Student: How does a small helical binder grip a surface that mixes greasy side chains, charged groups and exposed backbone? The target is a putative GTPase from Micromonosporaceae, possibly just one domain.

Target sequence: MPLIRVVVLVGLFSAKVRDYQEQLDALERQVQALGIQVHGRFVQRRGISAGGVRLLTSPLSRRFLLGPGKLEQVVAACEAGNVDAVVFINELTTHQARSLTIRLGRPALTRADVIRSASGRLC

Starting minibinder: DEENLSEEEEAEIERELREVAARFYRRLLARVGGDRAEAARLFRPYFERVQRLSPRIAEAVEAFVAAVQ

Tutor: It has to balance burying nonpolar surface against satisfying the polar groups it covers. Every structure and every effect on binding here comes from computation, not experiment.

Student: Take binder Val20 to Ser with Arg52 to Tyr. The valine rests on target Thr101 and Gly105, and the arginine pairs with target Asp113 near Arg116. Is this an upgrade on the start?

Tutor: No, it's a predicted downgrade, and the binder cannot be placed reliably. Losing valine's nonpolar contact may matter, but the mutations aren't separated.

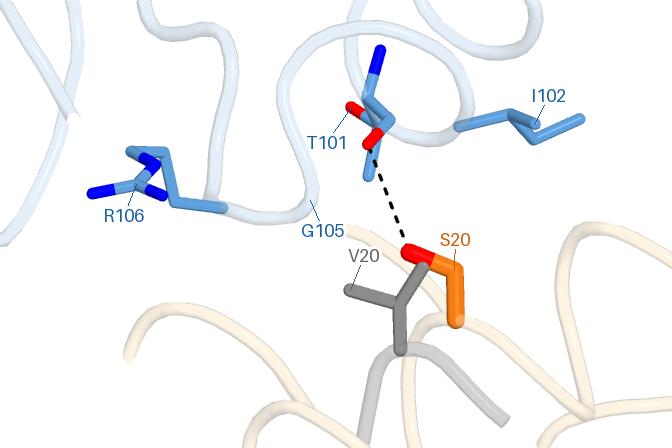
Binder Val20 to Ser, old side chain gray and new orange, with target Thr101, Ile102, Gly105 and Arg106 in blue. Each close-up shows one of several predicted models, with close polar atoms joined by dashes; the text follows the consensus of the predictions, so the two can differ.

Student: Consider Glu2 to Tyr with Leu53 to Tyr. The glutamate touches target Thr94 and His95, hydrogen-bonding to the former's backbone, while the leucine meets target Arg98. Does this outperform the start?

Tutor: Predicted performance is on par. Binder Tyr2 grazes target Arg62 and His95, and Tyr53 finds no lasting partner, so the old contacts seem dispensable.

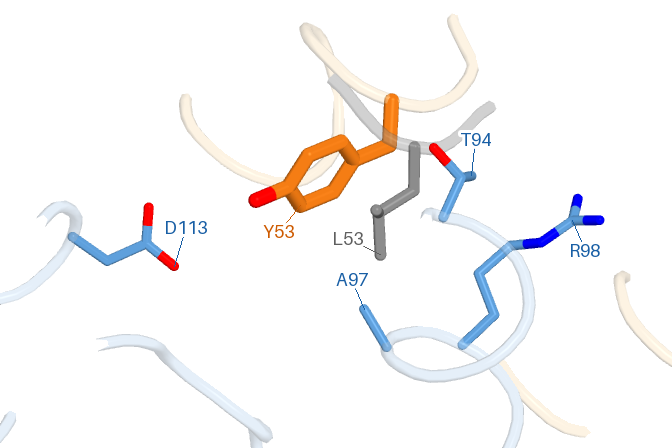
Binder Leu53 to Tyr, with target Thr94, Ala97, Arg98 and Asp113.

Student: True or false: Glu2 to Lys alone, replacing those same glutamate contacts, would favor binding.

Tutor: False; modelled binding is unaffected. The lysine doesn't settle on the target, again suggesting this loop position contributes little.

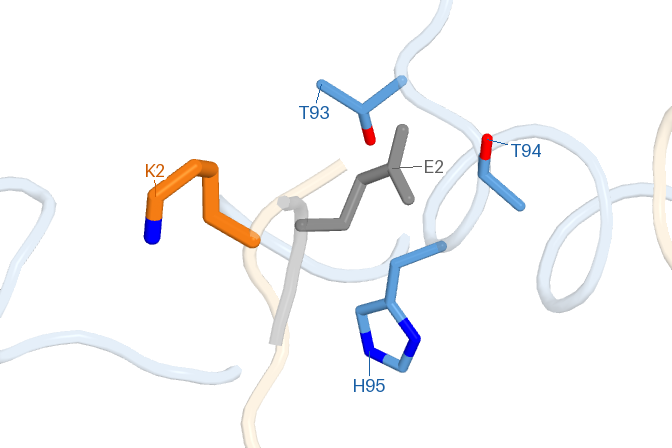
Binder Glu2 to Lys, with target Thr93, Thr94 and His95.

Student: Glu10 to Lys reverses a charge that pairs with target Arg98. Would that compromise the hold?

Tutor: Unlikely; the predicted hold stays the same. The salt bridge goes, but a new hydrogen bond from binder Leu53's backbone to target Arg98 may compensate.

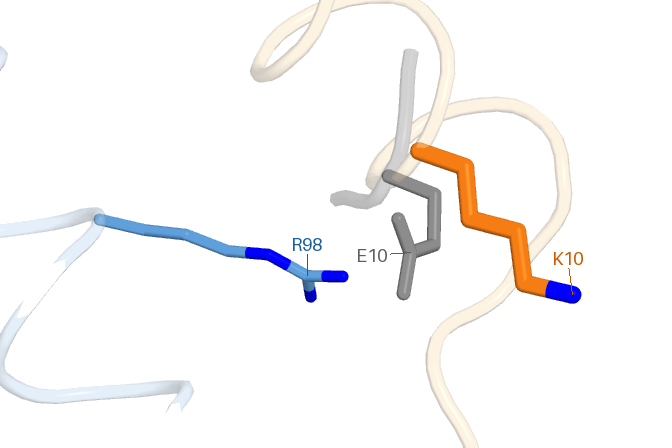
Binder Glu10 to Lys, with target Arg98.

Student: Could Arg52 to Thr, replacing the partner of target Asp113, tighten the hold?

Tutor: No, the computed hold stays similar. Threonine makes no stable contact, so that salt bridge looks optional, which casts suspicion on Val20 to Ser in the earlier pair.

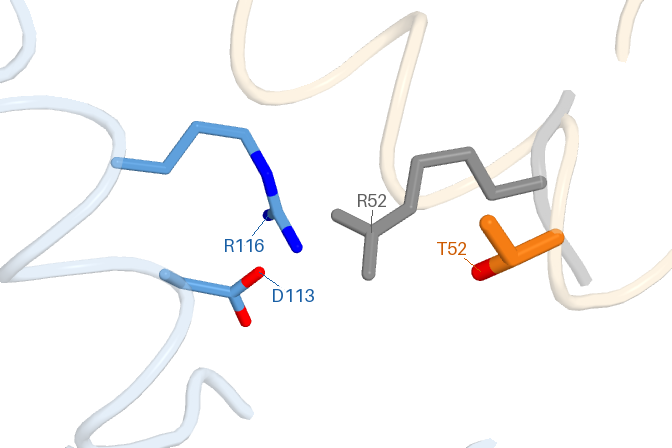
Binder Arg52 to Thr, with target Asp113 and Arg116.

Student: Glu3 to His changes a loop residue with no regular target partner. Is it an upgrade?

Tutor: No, it's a predicted sideways move, probably because histidine doesn't engage the target either.

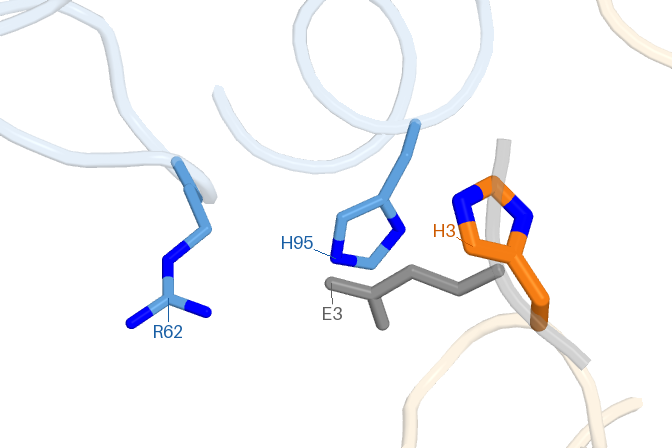
Binder Glu3 to His, with target Arg62 and His95.

Student: Leu17 to Ser alters a first-helix residue lying against target Arg98, Thr101 and Ile102. Is it correct that this outperforms the start?

Tutor: No, it's predicted to underperform. No dependable arrangement emerges; serine is probably too small and polar to cover that face of the target helix.

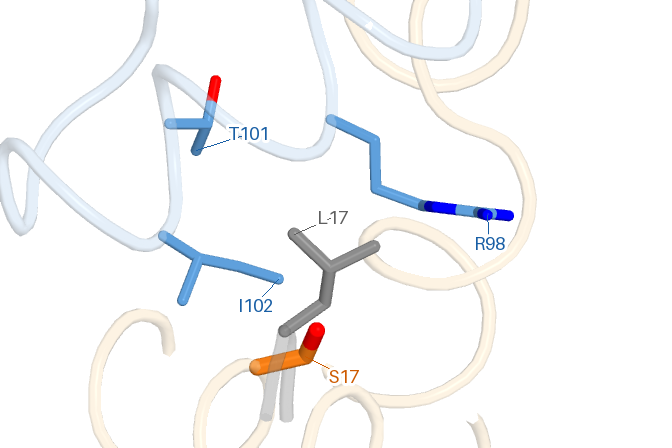
Binder Leu17 to Ser, with target Arg98, Thr101 and Ile102.

Student: In the second helix, take Tyr46 to Met with Arg49 to Met. The tyrosine contacts target Leu3 and Ile4; the arginine lies on target Leu109 and pairs with Asp113. True or false: this favors binding.

Tutor: True, as modelled, and it becomes the best design so far. Binder Met46 brushes target Leu3 and Pro107, while Met49 settles against target Leu109 and Leu122. Those leucines plausibly prefer a nonpolar neighbor, though neither mutation can claim the gain alone.

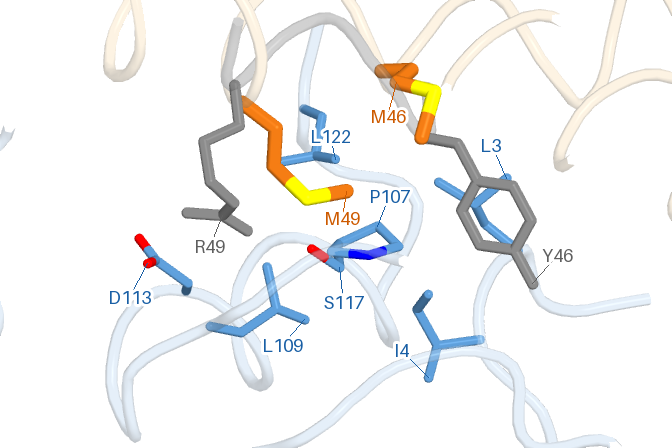
Binder Tyr46 to Met and Arg49 to Met, with target Leu3, Ile4, Pro107, Leu109, Asp113 and Leu122.

Student: Keeping both methionines, add Leu17 to Gln and Glu48 to Val. The leucine covers target Arg98, Thr101 and Ile102, and the glutamate touches target Cys123. Would that compromise the hold?

Tutor: Yes, severely, in the prediction, leaving no trustworthy placement. A polar residue at binder position 17 is again suspect, though the valine may contribute.

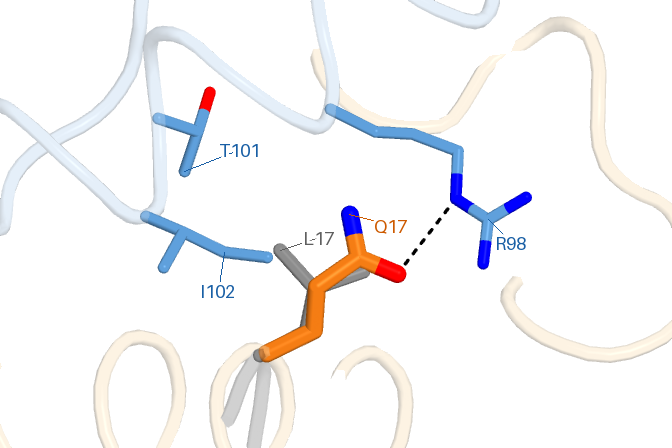
Binder Leu17 to Gln, with target Arg98, Thr101 and Ile102.

Student: What about Arg27 to Met with Arg31 to Tyr? The first sits near target Arg106. The second touches target Met1 and Arg5, pairs with Asp84 and hydrogen-bonds to the backbone of Pro2 and Leu3. Could the hold tighten?

Tutor: No, a far looser hold is predicted, with the geometry uncertain. Tyrosine cannot reproduce arginine's charge and multiple hydrogen bonds, which may explain part of it.

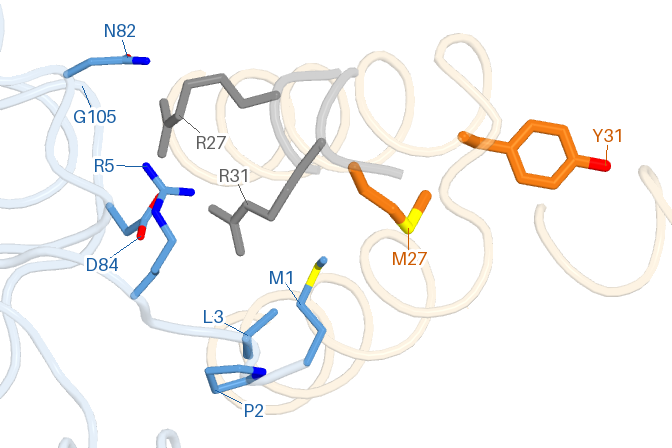
Binder Arg27 to Met and Arg31 to Tyr, overlaid on the earlier design's pose, with target Pro2, Leu3, Arg5, Asn82 and Asp84.

Student: Met49 to Trp enlarges the residue against target Leu109 and Leu122. Is that an upgrade?

Tutor: Yes, a predicted upgrade, so the best design so far now carries Met46 and Trp49. The broad ring reaches target Thr101, Pro107, Leu109 and Asp113, probably filling the space between helix and strand more fully.

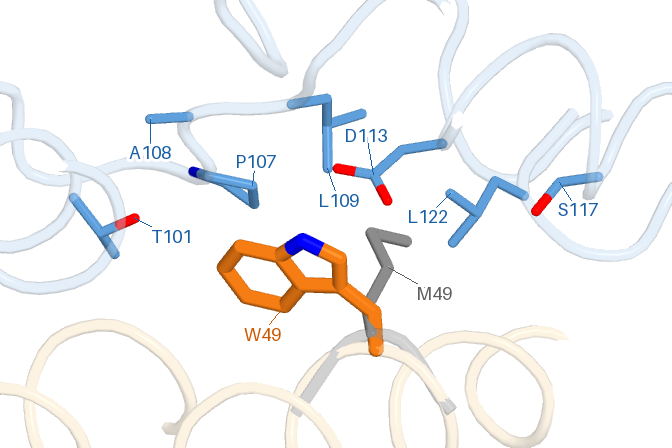
Binder Met49 to Trp, with target Thr101, Pro107, Leu109, Asp113 and Leu122.

Student: Met46 to Leu swaps the side chain now resting on target Leu3 and Pro107. Does it outperform the tryptophan design?

Tutor: Computed performance is on par, so methionine stays. Leucine keeps only target Pro107, suggesting some latitude here.

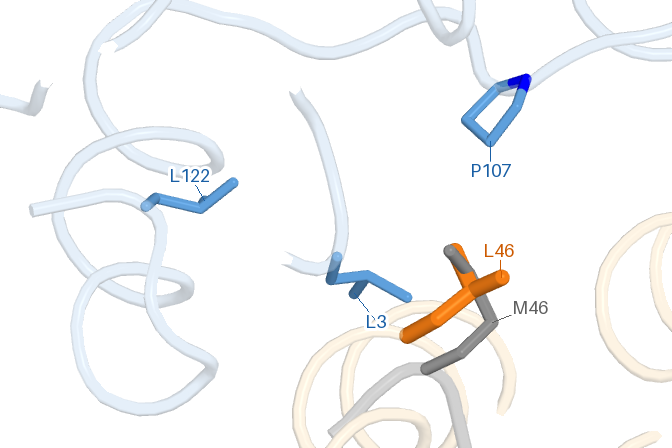
Binder Met46 to Leu, with target Leu3, Pro107 and Leu122.

Student: Take Leu17 to Phe with Phe24 to His. The leucine meets target Arg98, Thr101 and Ile102; the original phenylalanine meets target Leu3, Asp84 and Pro107. True or false: this favors binding.

Tutor: False; it's expected to disfavor binding. Binder Phe17 keeps the same partners, while His24 loses target Leu3. That lost nonpolar contact or the extra bulk at 17 could be responsible.

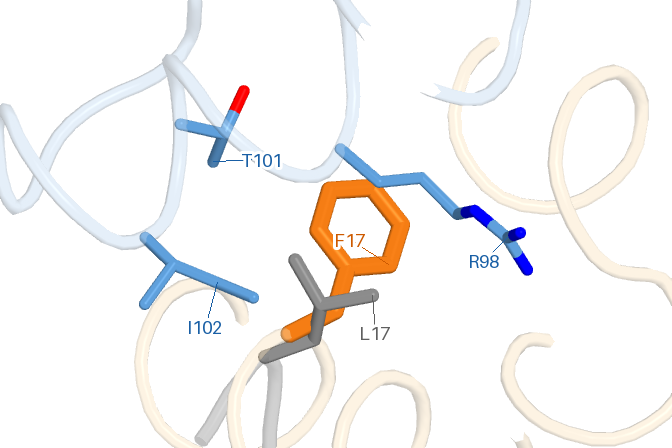
Binder Leu17 to Phe, with target Arg98, Thr101 and Ile102.

Student: Ile13 to Val with Arg31 to Val changes a contact with target Arg98, plus the network around target Pro2, Leu3 and Asp84. Would that compromise the hold?

Tutor: Yes, the predicted loss is large. Binder Val13 moves to target Ile102, Val31 retains only target Met1, and binder Glu10 loses its salt bridge. Both designs lacking Arg31 fare badly, implicating its network without isolating it.

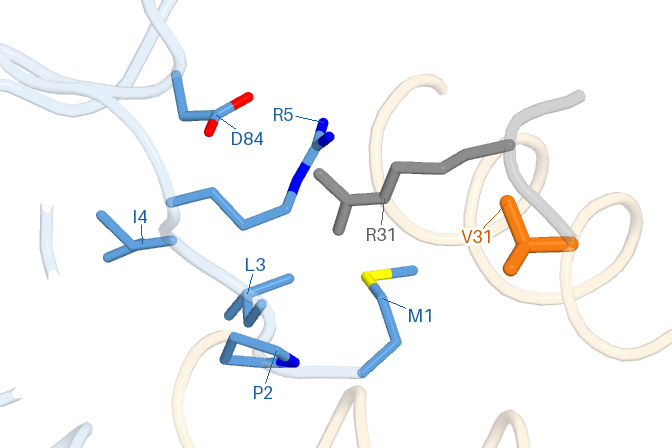
Binder Arg31 to Val, with target Met1, Pro2, Leu3, Arg5 and Asp84.

Student: Could Val20 to Gln, where valine nestles against target Thr101, Gly105 and Arg106, give a tighter hold?

Tutor: No, the modelled hold is far looser. Glutamine shifts to target Ile102 and bonds to its backbone. Binder Arg27 also gains a backbone partner, but Arg23 and Arg31 each lose one. As with serine, the inference is that this spot prefers a compact nonpolar group.

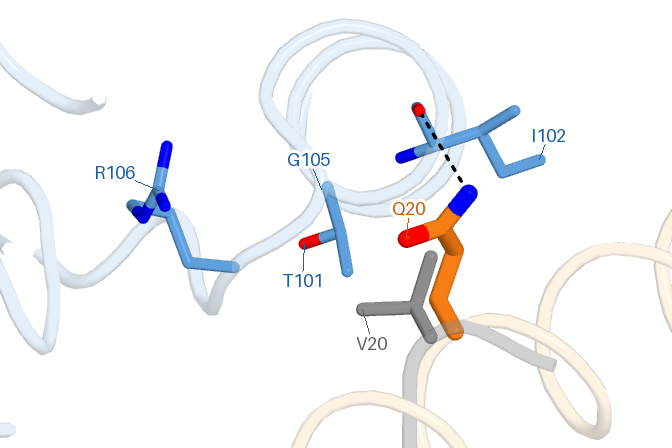
Binder Val20 to Gln, with target Thr101, Ile102, Gly105 and Arg106.

Student: Consider Phe24 to Tyr with Pro45 to Ser. The phenylalanine contacts target Leu3, Asp84 and Pro107; the proline currently has no consistent partner. Is this an upgrade?

Tutor: No, a predicted downgrade. The binder shifts, with Tyr24 only skimming target Asp84 and Gly105, and Ser45 grazing target Leu3. Tyrosine's hydroxyl may fit poorly, although removing proline could also alter the second helix.

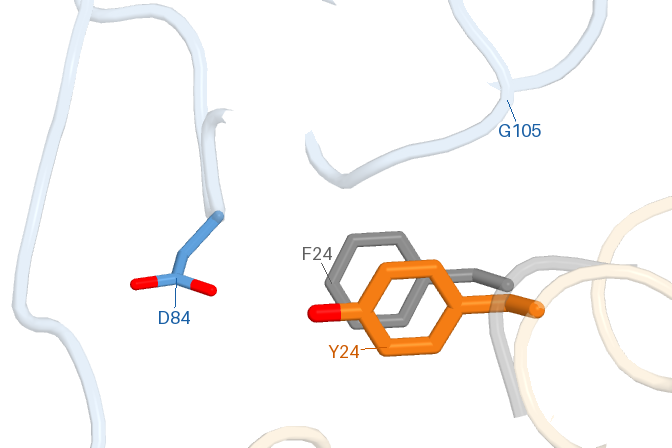
Binder Phe24 to Tyr, with the old binder overlaid on the new pose beside target Asp84 and Gly105.

Student: Now Ala39 to Ser with Trp49 to Arg. The alanine has no lasting contact; the tryptophan spans target Thr101, Pro107, Leu109 and Asp113. Does this outperform the best design so far?

Tutor: No, it's predicted to underperform badly. Serine stays unengaged, while arginine regains its salt bridge to target Asp113 but misses Thr101 and Pro107. An ion pair seems a poor substitute for the ring's packing.

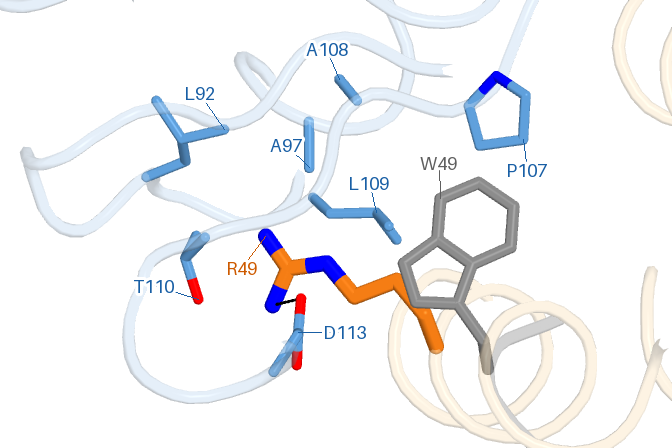
Binder Trp49 to Arg, with target Pro107, Ala108, Leu109 and Asp113.

Student: Arg27 to Ile removes a positive charge near target Arg106. True or false: that favors binding.

Tutor: False; computed binding weakens. Isoleucine finds no partner, and binder Phe24, Arg31 and Met46 each lose a contact. Arginine may help seat this region despite the nearby like charge.

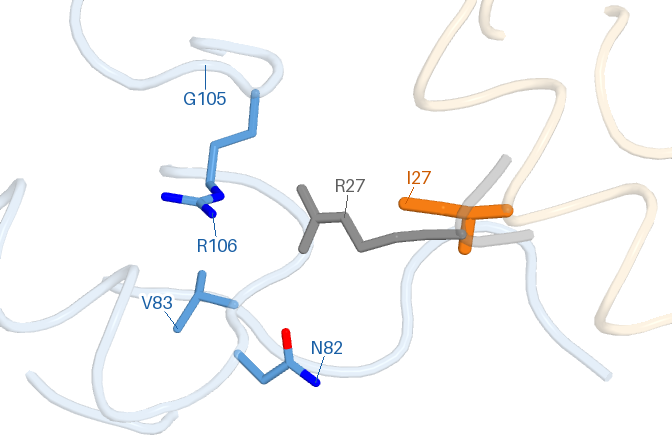
Binder Arg27 to Ile, with target Asn82, Val83, Gly105 and Arg106.

Student: Ala60 to Ser changes a residue with no stable target contact. Would it compromise the hold?

Tutor: Unlikely; the predicted hold tightens greatly, and the mutation is kept. Serine doesn't engage the target either. Elsewhere, binder Arg27 gains a hydrogen bond to target Asn82's backbone and a salt bridge with Asp84, while binder Leu17, Leu28 and Arg52 each lose a contact. The effect looks indirect, and the contacts don't explain how serine causes it.

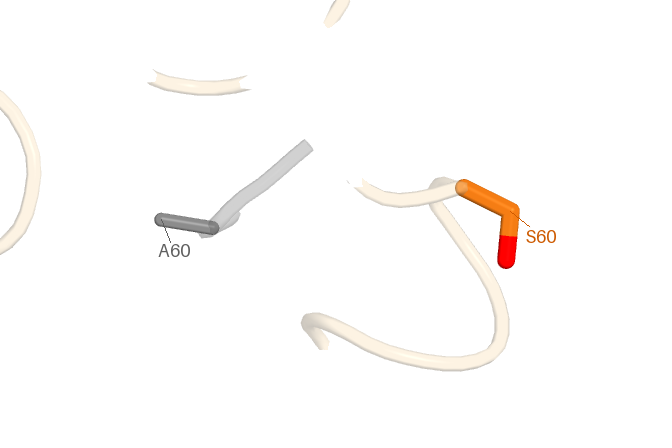
Binder Ala60 to Ser, with the old binder overlaid on the new pose and no target residue close enough to draw.

Student: Which design is best overall?

Tutor: The one carrying Tyr46 to Met, Arg49 to Trp and Ala60 to Ser. It is predicted to bind far better than the start, with a confidently modelled interface.

Final sequence: DEENLSEEEEAEIERELREVAARFYRRLLARVGGDRAEAARLFRPMFEWVQRLSPRIAESVEAFVAAVQ

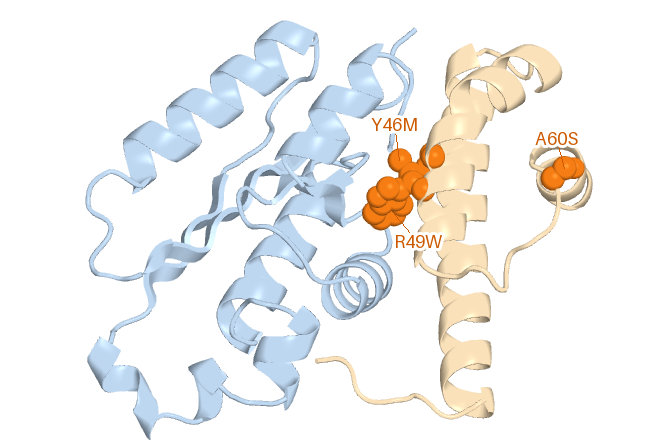
The whole final complex, target pale blue and binder pale orange, with side chains that differ from the start as orange spheres.

Student: So what does this target want from a binder?

Tutor: The predictions favor a nonpolar center. Binder Leu17 covers target Thr101 and Ile102, compact Val20 fits beside target Gly105, and broad Trp49 lies across target Pro107 and Leu109. Binder Phe24 also seems to suit target Leu3 and Pro107, though that evidence comes from paired mutations, and position 46 accepts methionine or leucine.

At the edge, they favor arginines that reach target backbone: binder Arg27 at target Asn82, with a salt bridge to Asp84, and probably binder Arg31 at target Pro2 and Leu3. Binder Ser60 is favored for unclear reasons, while positions 2, 3, 10, 52 and 53 look tolerant. The predictions argue against polar residues at 17 or 20, removing the arginines at 27 and 31, or trading the ring at 49 for a salt bridge.